# Design review: a minibinder against ferredoxin

Target sequence, ferredoxin: MPKYVIEQVRDECIGCGVCAGLCPDNWEMAEDGKSNLLNAELDDLGCNMEAAQSCPVNCIHIYEVTDGERKQLI

Starting minibinder, 77 residues: SKISKKDLFSFMAHLLVAREDPKERERIVEEFAKKGLPGEALLDIDNMVKNADLSEPMHKVMKRLMKRADELIKEFN

Backbone model:
Amino acid sequence: MPKYVIEQVRDECIGCGVCAGLCPDNWEMAEDGKSNLLNAELDDLGCNMEAAQSCPVNCIHIYEVTDGERKQLI
Amino acid sequence: SKISKKDLFSFMAHLLVAREDPKERERIVEEFAKKGLPGEALLDIDNMVKNADLSEPMHKVMKRLMKRADELIKEFN
């Protein structure tokens, strides 16, 4: 099981592009003008916490997974 | 004074969301000045947001802002 799970509430995404700028390894802009999350299941957050913290509409959520239970980090 | 890339990118993103609300933009500028972003950098970015065509997609404006942010980071850091 992954240590972290990332969820994007894409309906809330406004397409500002900050997540793709801060975290190009895991976020890219799609043709519909919103961002795409490339890998939602990770053992290492890398730049993803910064991307979530910088989202002006707070549409990126991160969970820590322990023994099948999820704890929301952001 | 040094510039945090994360704080500058967050500033740019919040400004774009609030681009049509002058009171909210002023509040955002003040908030990020308290975080230590240099006033010259804040004003430079604010001017770019104010002057962007409203019909231009936000992520294209953001891409232009990020190039400017890289220059500002080099200048101040």

The site on ferredoxin was largely nonpolar. It ran from the Ile14–Gly17 loop into a helix bearing Val18, Gly21 and Leu22, with Met29 on a nearby strand. A second target segment supplied Glu50, Gln53 and Ser54 in a helix and Pro56 in a loop.

The starting binder met this surface with two helices. Helix 1 presented Lys5, Lys6, Phe9, Ser10, Ala13, His14 and Val17, while helix 4 presented Met58, His59, Met62 and Met66.

All structures and outcomes here were computational predictions, assessed at the interface, and none was measured. Each trial made replacements in the best binder so far, called the parent sequence, and was compared with it.

## Trial 1: Phe9→Tyr, Ser10→Ala, Val17→Thr

The variant carrying Phe9→Tyr, Ser10→Ala and Val17→Thr was predicted to bind about as well as the parent sequence, which was retained. Binder Tyr9 still met target Val18 and Leu22, and Ala10 still met target Ser54. The more polar Thr17 kept target Ile14 but lost Pro56. The replacements could have been individually neutral or could have offset one another.

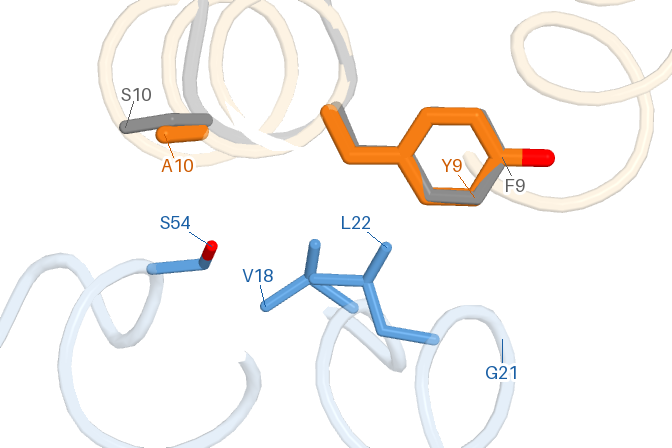
Phe9→Tyr and Ser10→Ala near target Val18, Gly21, Leu22 and Ser54, with old side chains gray, new ones orange and target residues blue. Each close-up shows one of several predicted models, with close polar atoms joined by dashes; some don't hold up in repeat predictions, and the text doesn't count them.

## Trial 2: Lys6→Phe

With Lys6→Phe, modelled binding rose, and the variant became the parent sequence. Lysine had rested against only target Glu50, whereas phenylalanine also reached Leu22, Gln53 and Ser54. The broad ring probably covered the surface between the two target helices better than a flexible, charged chain.

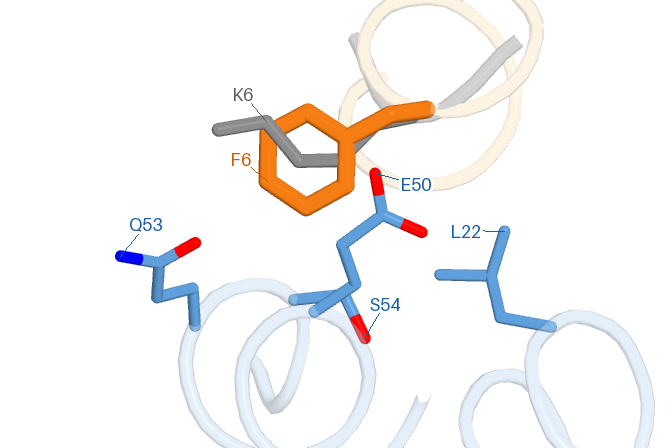
Lys6→Phe beside target Leu22, Glu50, Gln53 and Ser54.

## Trial 3: Phe6→Lys, Asp7→Ala, His59→Asn

The predicted effect of Phe6→Lys, Asp7→Ala and His59→Asn on affinity was detrimental, and the set was dropped. Binder Lys6 hydrogen-bonded to target Gln53 but lost Leu22 and Ser54, and binder Met62 lost target Val18. Position 7 made no lasting contact either way, while Asn59 preserved the backbone hydrogen bond to target Gly15 and the contact with Met29. Given trial 2, removing the ring at position 6 was the likeliest cause.

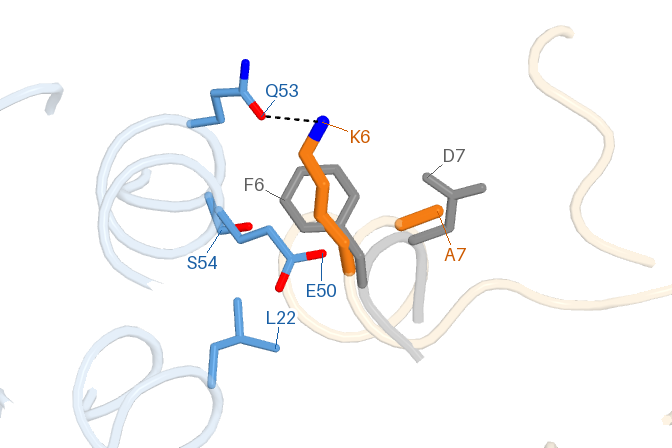
Phe6→Lys and Asp7→Ala, with target Leu22, Glu50, Gln53 and Ser54.

## Trial 4: Phe9→Ile

Once Phe9→Ile was introduced, the binder was expected to hold the target far more loosely, so Phe9 stayed. Its contacts moved from target Gly21 and Leu22 to Val18 and Leu22. Binder Met66 gained target Leu22, but binder Phe6, Ala13 and His14 lost target Glu50, Val18 and Pro56, respectively. Exchanging a flat ring for a branched chain may have disturbed the seating of helix 1.

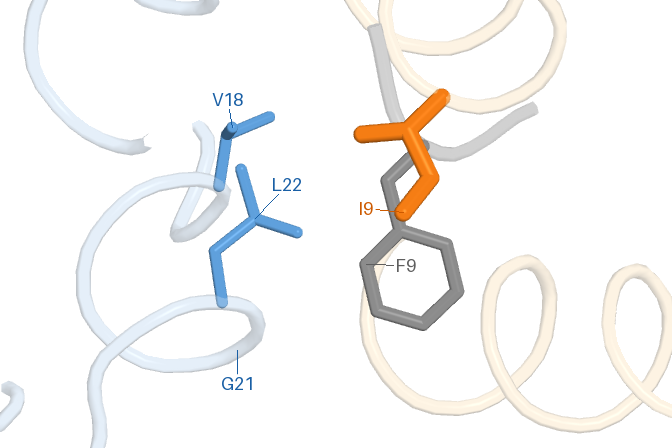
Phe9→Ile beside target Val18, Gly21 and Leu22.

## Trial 5: Phe6→Asn

Predicted binding by the Phe6→Asn variant trailed far behind that of the parent sequence. Asparagine only grazed target Glu50, Gln53 and Ser54 and missed Leu22, while binder Phe9 lost target Gly21. A short amide apparently could not cover enough surface, despite its polar neighbours.

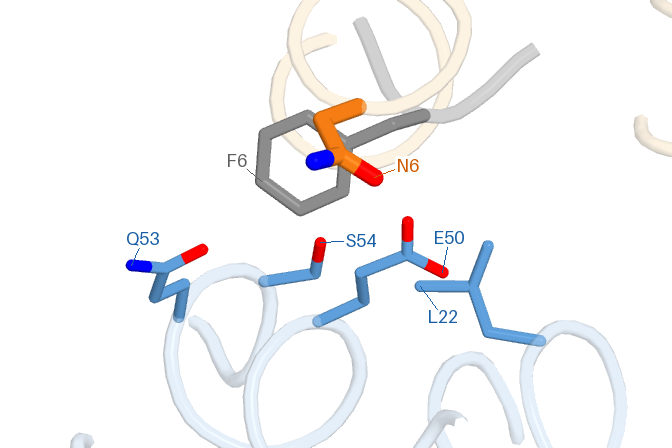
Phe6→Asn beside target Leu22, Glu50, Gln53 and Ser54.

## Trial 6: Met66→Thr

The Met66→Thr variant was predicted to bind worse and was set aside. Methionine had lain against target Val18 and Gly21, but threonine merely brushed Gly21. Its shorter reach probably cost more than was recovered by a new contact between binder Lys5 and target Leu22.

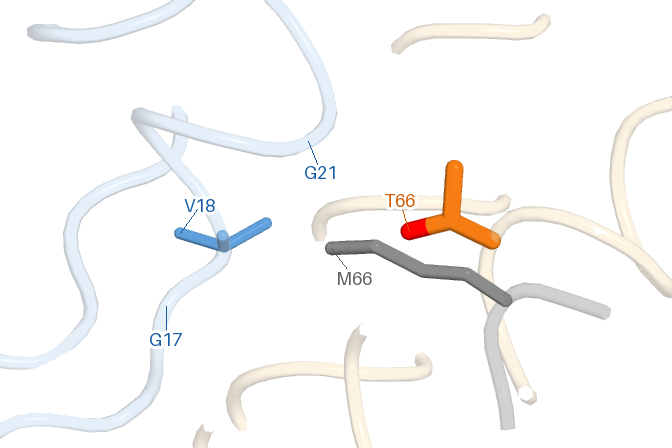
Met66→Thr near target Gly17, Val18 and Gly21.

## Trial 7: Ala13→Leu

When Ala13→Leu was tried, modelled binding dropped sharply, and alanine was kept. Its methyl group had sat against target Val18 and Pro56, whereas the leucine variant could not be placed reliably on the target. Crowding was a plausible cause, although no dependable structure showed it.

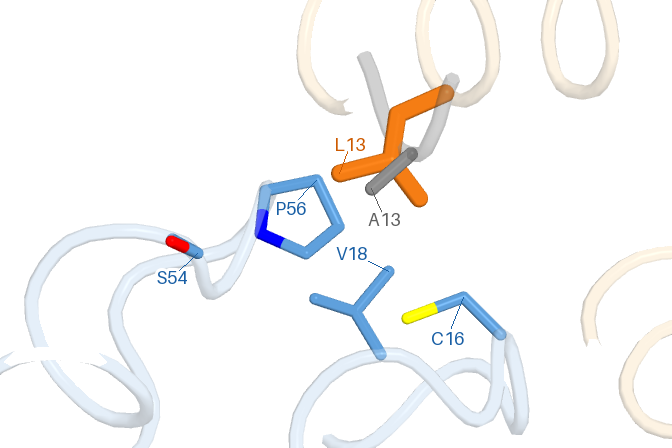
Ala13→Leu with target Cys16, Val18, Ser54 and Pro56.

## Trial 8: Met62→Leu

The computed effect of Met62→Leu on affinity was strongly detrimental, so Met62 remained. Its contacts shifted from target Cys16 and Val18 to Gly17 and Val18, and binder Met66 lost target Val18. Both side chains are hydrophobic, suggesting that methionine's slender, flexible shape mattered against this loop.

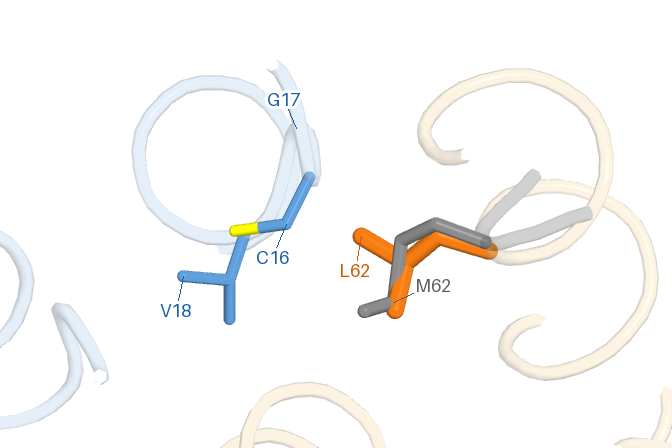
Met62→Leu beside target Cys16, Gly17 and Val18.

## Trial 9: Phe9→Lys

With Phe9→Lys in place, the binder was expected to bind much more loosely, and the parent sequence stood. Phenylalanine had covered target Gly21 and Leu22, but lysine yielded no trustworthy bound arrangement. Burying a charge against that nonpolar patch would probably be costly.

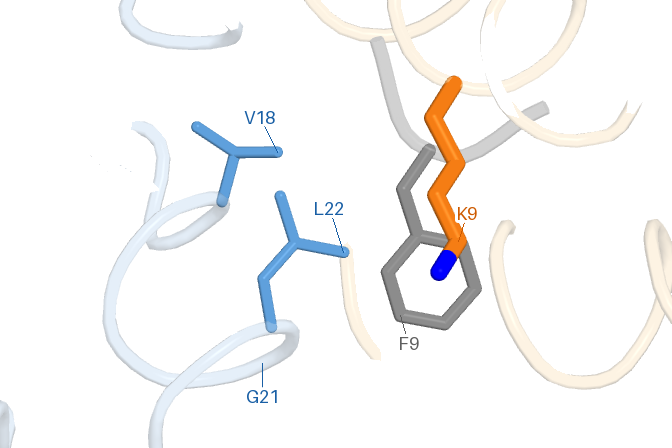
Lysine replacing binder Phe9, with target Val18, Gly21 and Leu22.

## Trial 10: Met62→Ile

Computed binding by the Met62→Ile variant fell far short of the parent sequence's. Methionine had touched target Cys16 and Val18, while isoleucine left the binder's placement uncertain. Together with the leucine result, this suggested that branched chains fitted poorly here.

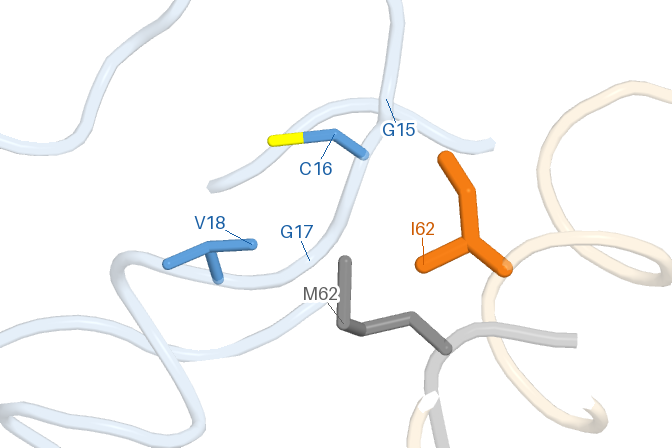
Met62→Ile with target Gly15, Cys16, Gly17 and Val18.

## Trial 11: Lys5→Tyr

The Lys5→Tyr variant was predicted to bind far worse and was discarded. Lysine had only skimmed target Leu22, tyrosine made no persistent contact, and binder Phe9 lost target Gly21. These small changes did not explain so large a decline.

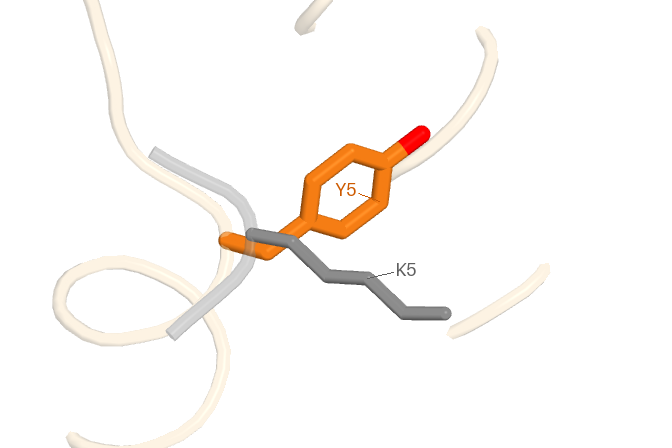
Lys5→Tyr, with no target residue near enough to be drawn.

## Trial 12: Phe6→Lys, Ser10→Leu, Met66→Trp

With Phe6→Lys, Ser10→Leu and Met66→Trp together, modelled binding dropped steeply, and none was kept. No reliable complex emerged. The set removed the favorable ring at position 6 and added bulk where binder Ser10 had grazed target Ser54 and binder Met66 had met target Val18 and Gly21. Their separate costs could not be resolved.

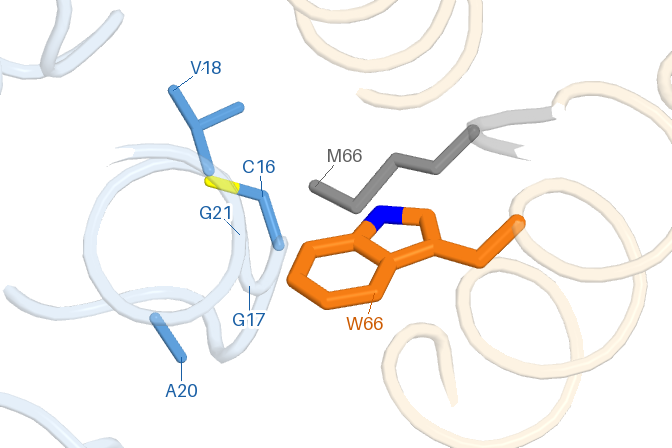
Met66→Trp with target Cys16, Gly17, Val18, Ala20 and Gly21.

## Trial 13: Phe6→Tyr

The expected effect of Phe6→Tyr on affinity was detrimental, so Phe6 stayed. Tyrosine retained target Glu50, Gln53 and Ser54 but lost Leu22. An aromatic ring alone was therefore insufficient; the hydroxyl may have displaced the ring or been awkward to bury.

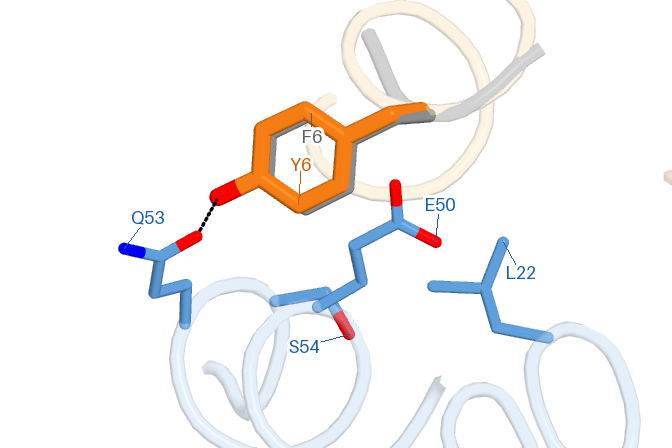
Phe6→Tyr beside target Leu22, Glu50, Gln53 and Ser54.

## Trial 14: Met66→Leu

Once Met66→Leu was made, the binder was predicted to bind more loosely, and methionine was retained. Leucine kept target Gly21 but lost Val18. As with threonine, a shorter, branched chain seemed unable to match methionine's reach.

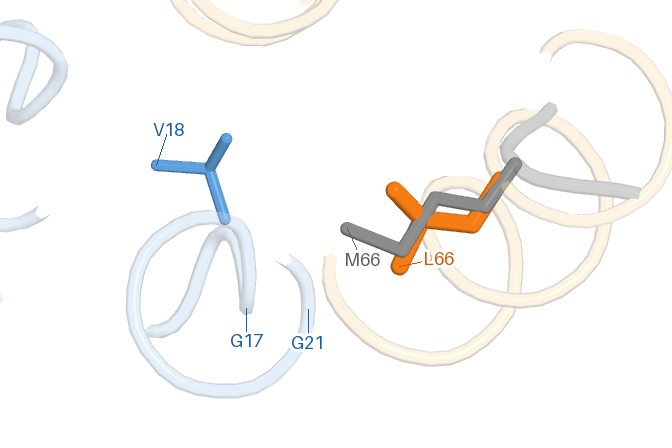
Met66→Leu near target Gly17, Val18 and Gly21.

## Trial 15: Ala13→Met

Modelled binding by the Ala13→Met variant lagged far behind that of the parent sequence. Alanine had nestled against target Val18 and Pro56, but methionine gave no credible placement. The failure of even this flexible chain strengthened the inference that space was tight.

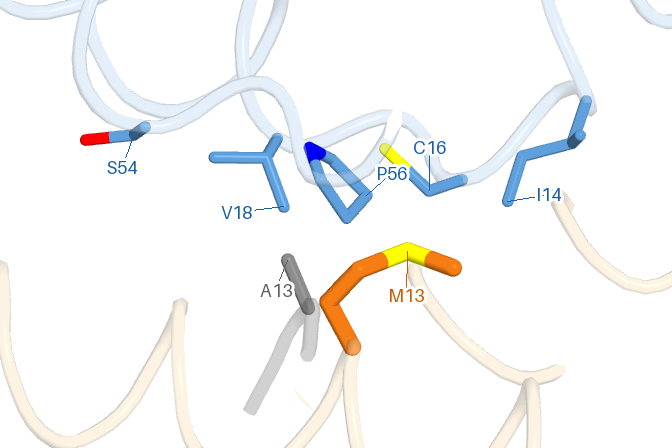
Ala13→Met with target Ile14, Cys16, Val18, Ser54 and Pro56.

## Trial 16: Phe9→Tyr

The Phe9→Tyr variant was predicted to bind better and became the parent sequence. Tyrosine kept target Gly21 and Leu22 and added Val18, while binder Lys5 settled against target Leu22. Unlike isoleucine or lysine, it preserved a flat ring, which probably suited the backbone exposed at glycine. In trial 1, the accompanying replacements or the absence of Phe6 may have masked this benefit.

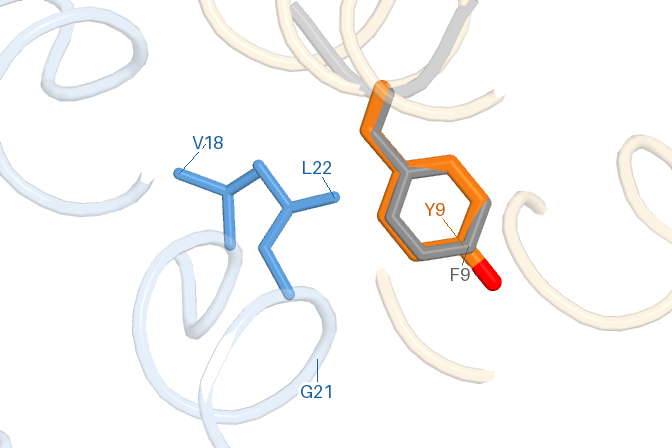
Phe9→Tyr beside target Val18, Gly21 and Leu22.

## Trial 17: Lys5→Trp, Tyr9→Ser, His59→Val

When Lys5→Trp, Tyr9→Ser and His59→Val were tried, computed binding fell greatly, and the set was rejected. The binder shifted: Trp5 lost target Leu22, Ser9 only brushed target Cys16 and Val18, and Val59 traded the backbone hydrogen bond to target Gly15 for contacts with Ile14 and Lys34.

Binder Phe6 regained target Leu22 but lost Glu50 and Gln53, binder Ala13 lost target Val18, and binder Met62 gained target Ile14 and Gly15. Earlier trials made positions 5 and 9 both plausible contributors.

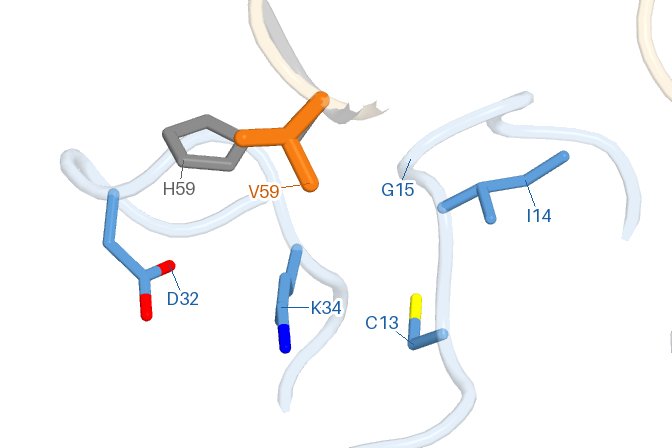
His59→Val, with the old binder overlaid on the new pose, near target Cys13, Ile14, Gly15, Asp32 and Lys34.

## Trial 18: Met58→Leu

The predicted effect of Met58→Leu on affinity was beneficial, and it was carried forward. Leucine kept target Cys16 but lost Ile14. Binder Lys5 gained a hydrogen bond to the backbone of target Gly21, binder Met66 moved from target Gly21 to Gly17, and binder His59 lost its backbone bond to target Gly15. These mixed changes did not clearly explain the gain, though leucine has less flexibility to lose on binding.

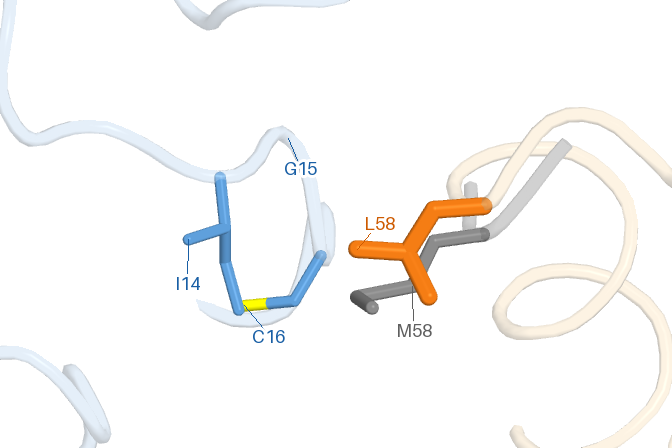
Met58→Leu beside target Ile14, Gly15 and Cys16.

## Trial 19: Ile28→Val, Ala52→Ser, His59→Phe

With Ile28→Val, Ala52→Ser and His59→Phe, the binder was expected to bind more tightly, and all three were kept. Binder positions 28, in helix 2, and 52, in a loop, made no lasting target contact before or after. Where His59 had disengaged, Phe59 restored the backbone hydrogen bond to target Gly15 and lay against Met29, a suitable partner for an aromatic ring.

Binder Leu58 gained target Gly15, binder Met66 returned to target Gly21 while losing Gly17 and Val18, and binder Lys5 lost its hydrogen bond. Phe59 was a plausible contributor, but no variant isolated it.

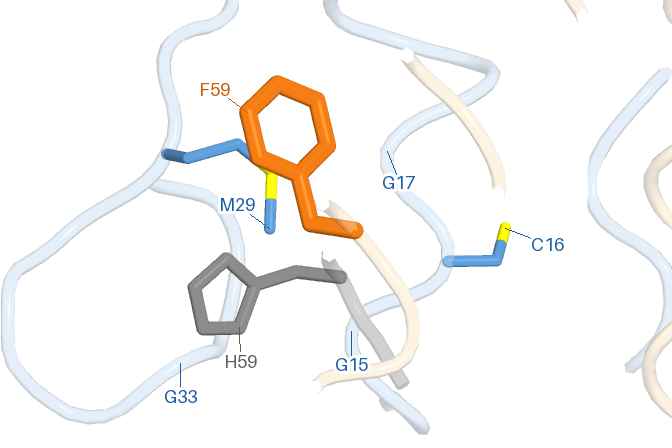
His59→Phe near target Gly15, Cys16, Gly17, Met29 and Gly33.

## The resulting design

The best design came from trial 19 and combined Lys6→Phe, Phe9→Tyr, Ile28→Val, Ala52→Ser, Met58→Leu and His59→Phe. It was predicted to bind far better than the starting binder, with a confidently modelled interface.

Final sequence: SKISKFDLYSFMAHLLVAREDPKERERVVEEFAKKGLPGEALLDIDNMVKNSDLSEPLFKVMKRLMKRADELIKEFN

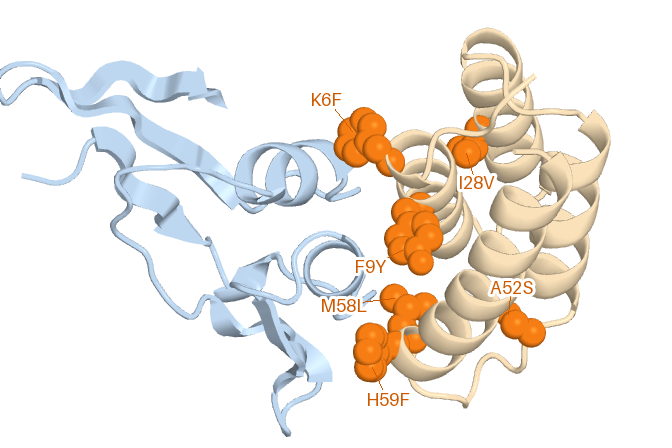
The final complex, with the target pale blue, the binder pale orange and side chains that differ from the start as orange spheres.

## What this target wants from a binder

On binder helix 1, the predictions favored phenylalanine at position 6 against target Glu50, Gln53 and Ser54, tyrosine at 9 over target Gly21 and Leu22, and a small alanine at 13 against target Val18 and Pro56.

On helix 4, they favored leucine at 58 along target Ile14–Cys16, and unbranched methionines at 62 and 66 beside target Cys16 and Gly21, respectively. Phenylalanine at 59, next to target Met29, was supported only as part of a combination.

The predictions disfavored lysine, asparagine or tyrosine at binder position 6, loss of the ring at 9, bulk at 13, branched replacements at 62 or 66, and tyrosine in place of Lys5. Across this mostly nonpolar site, they favored a particular side-chain shape at each position over hydrophobicity alone.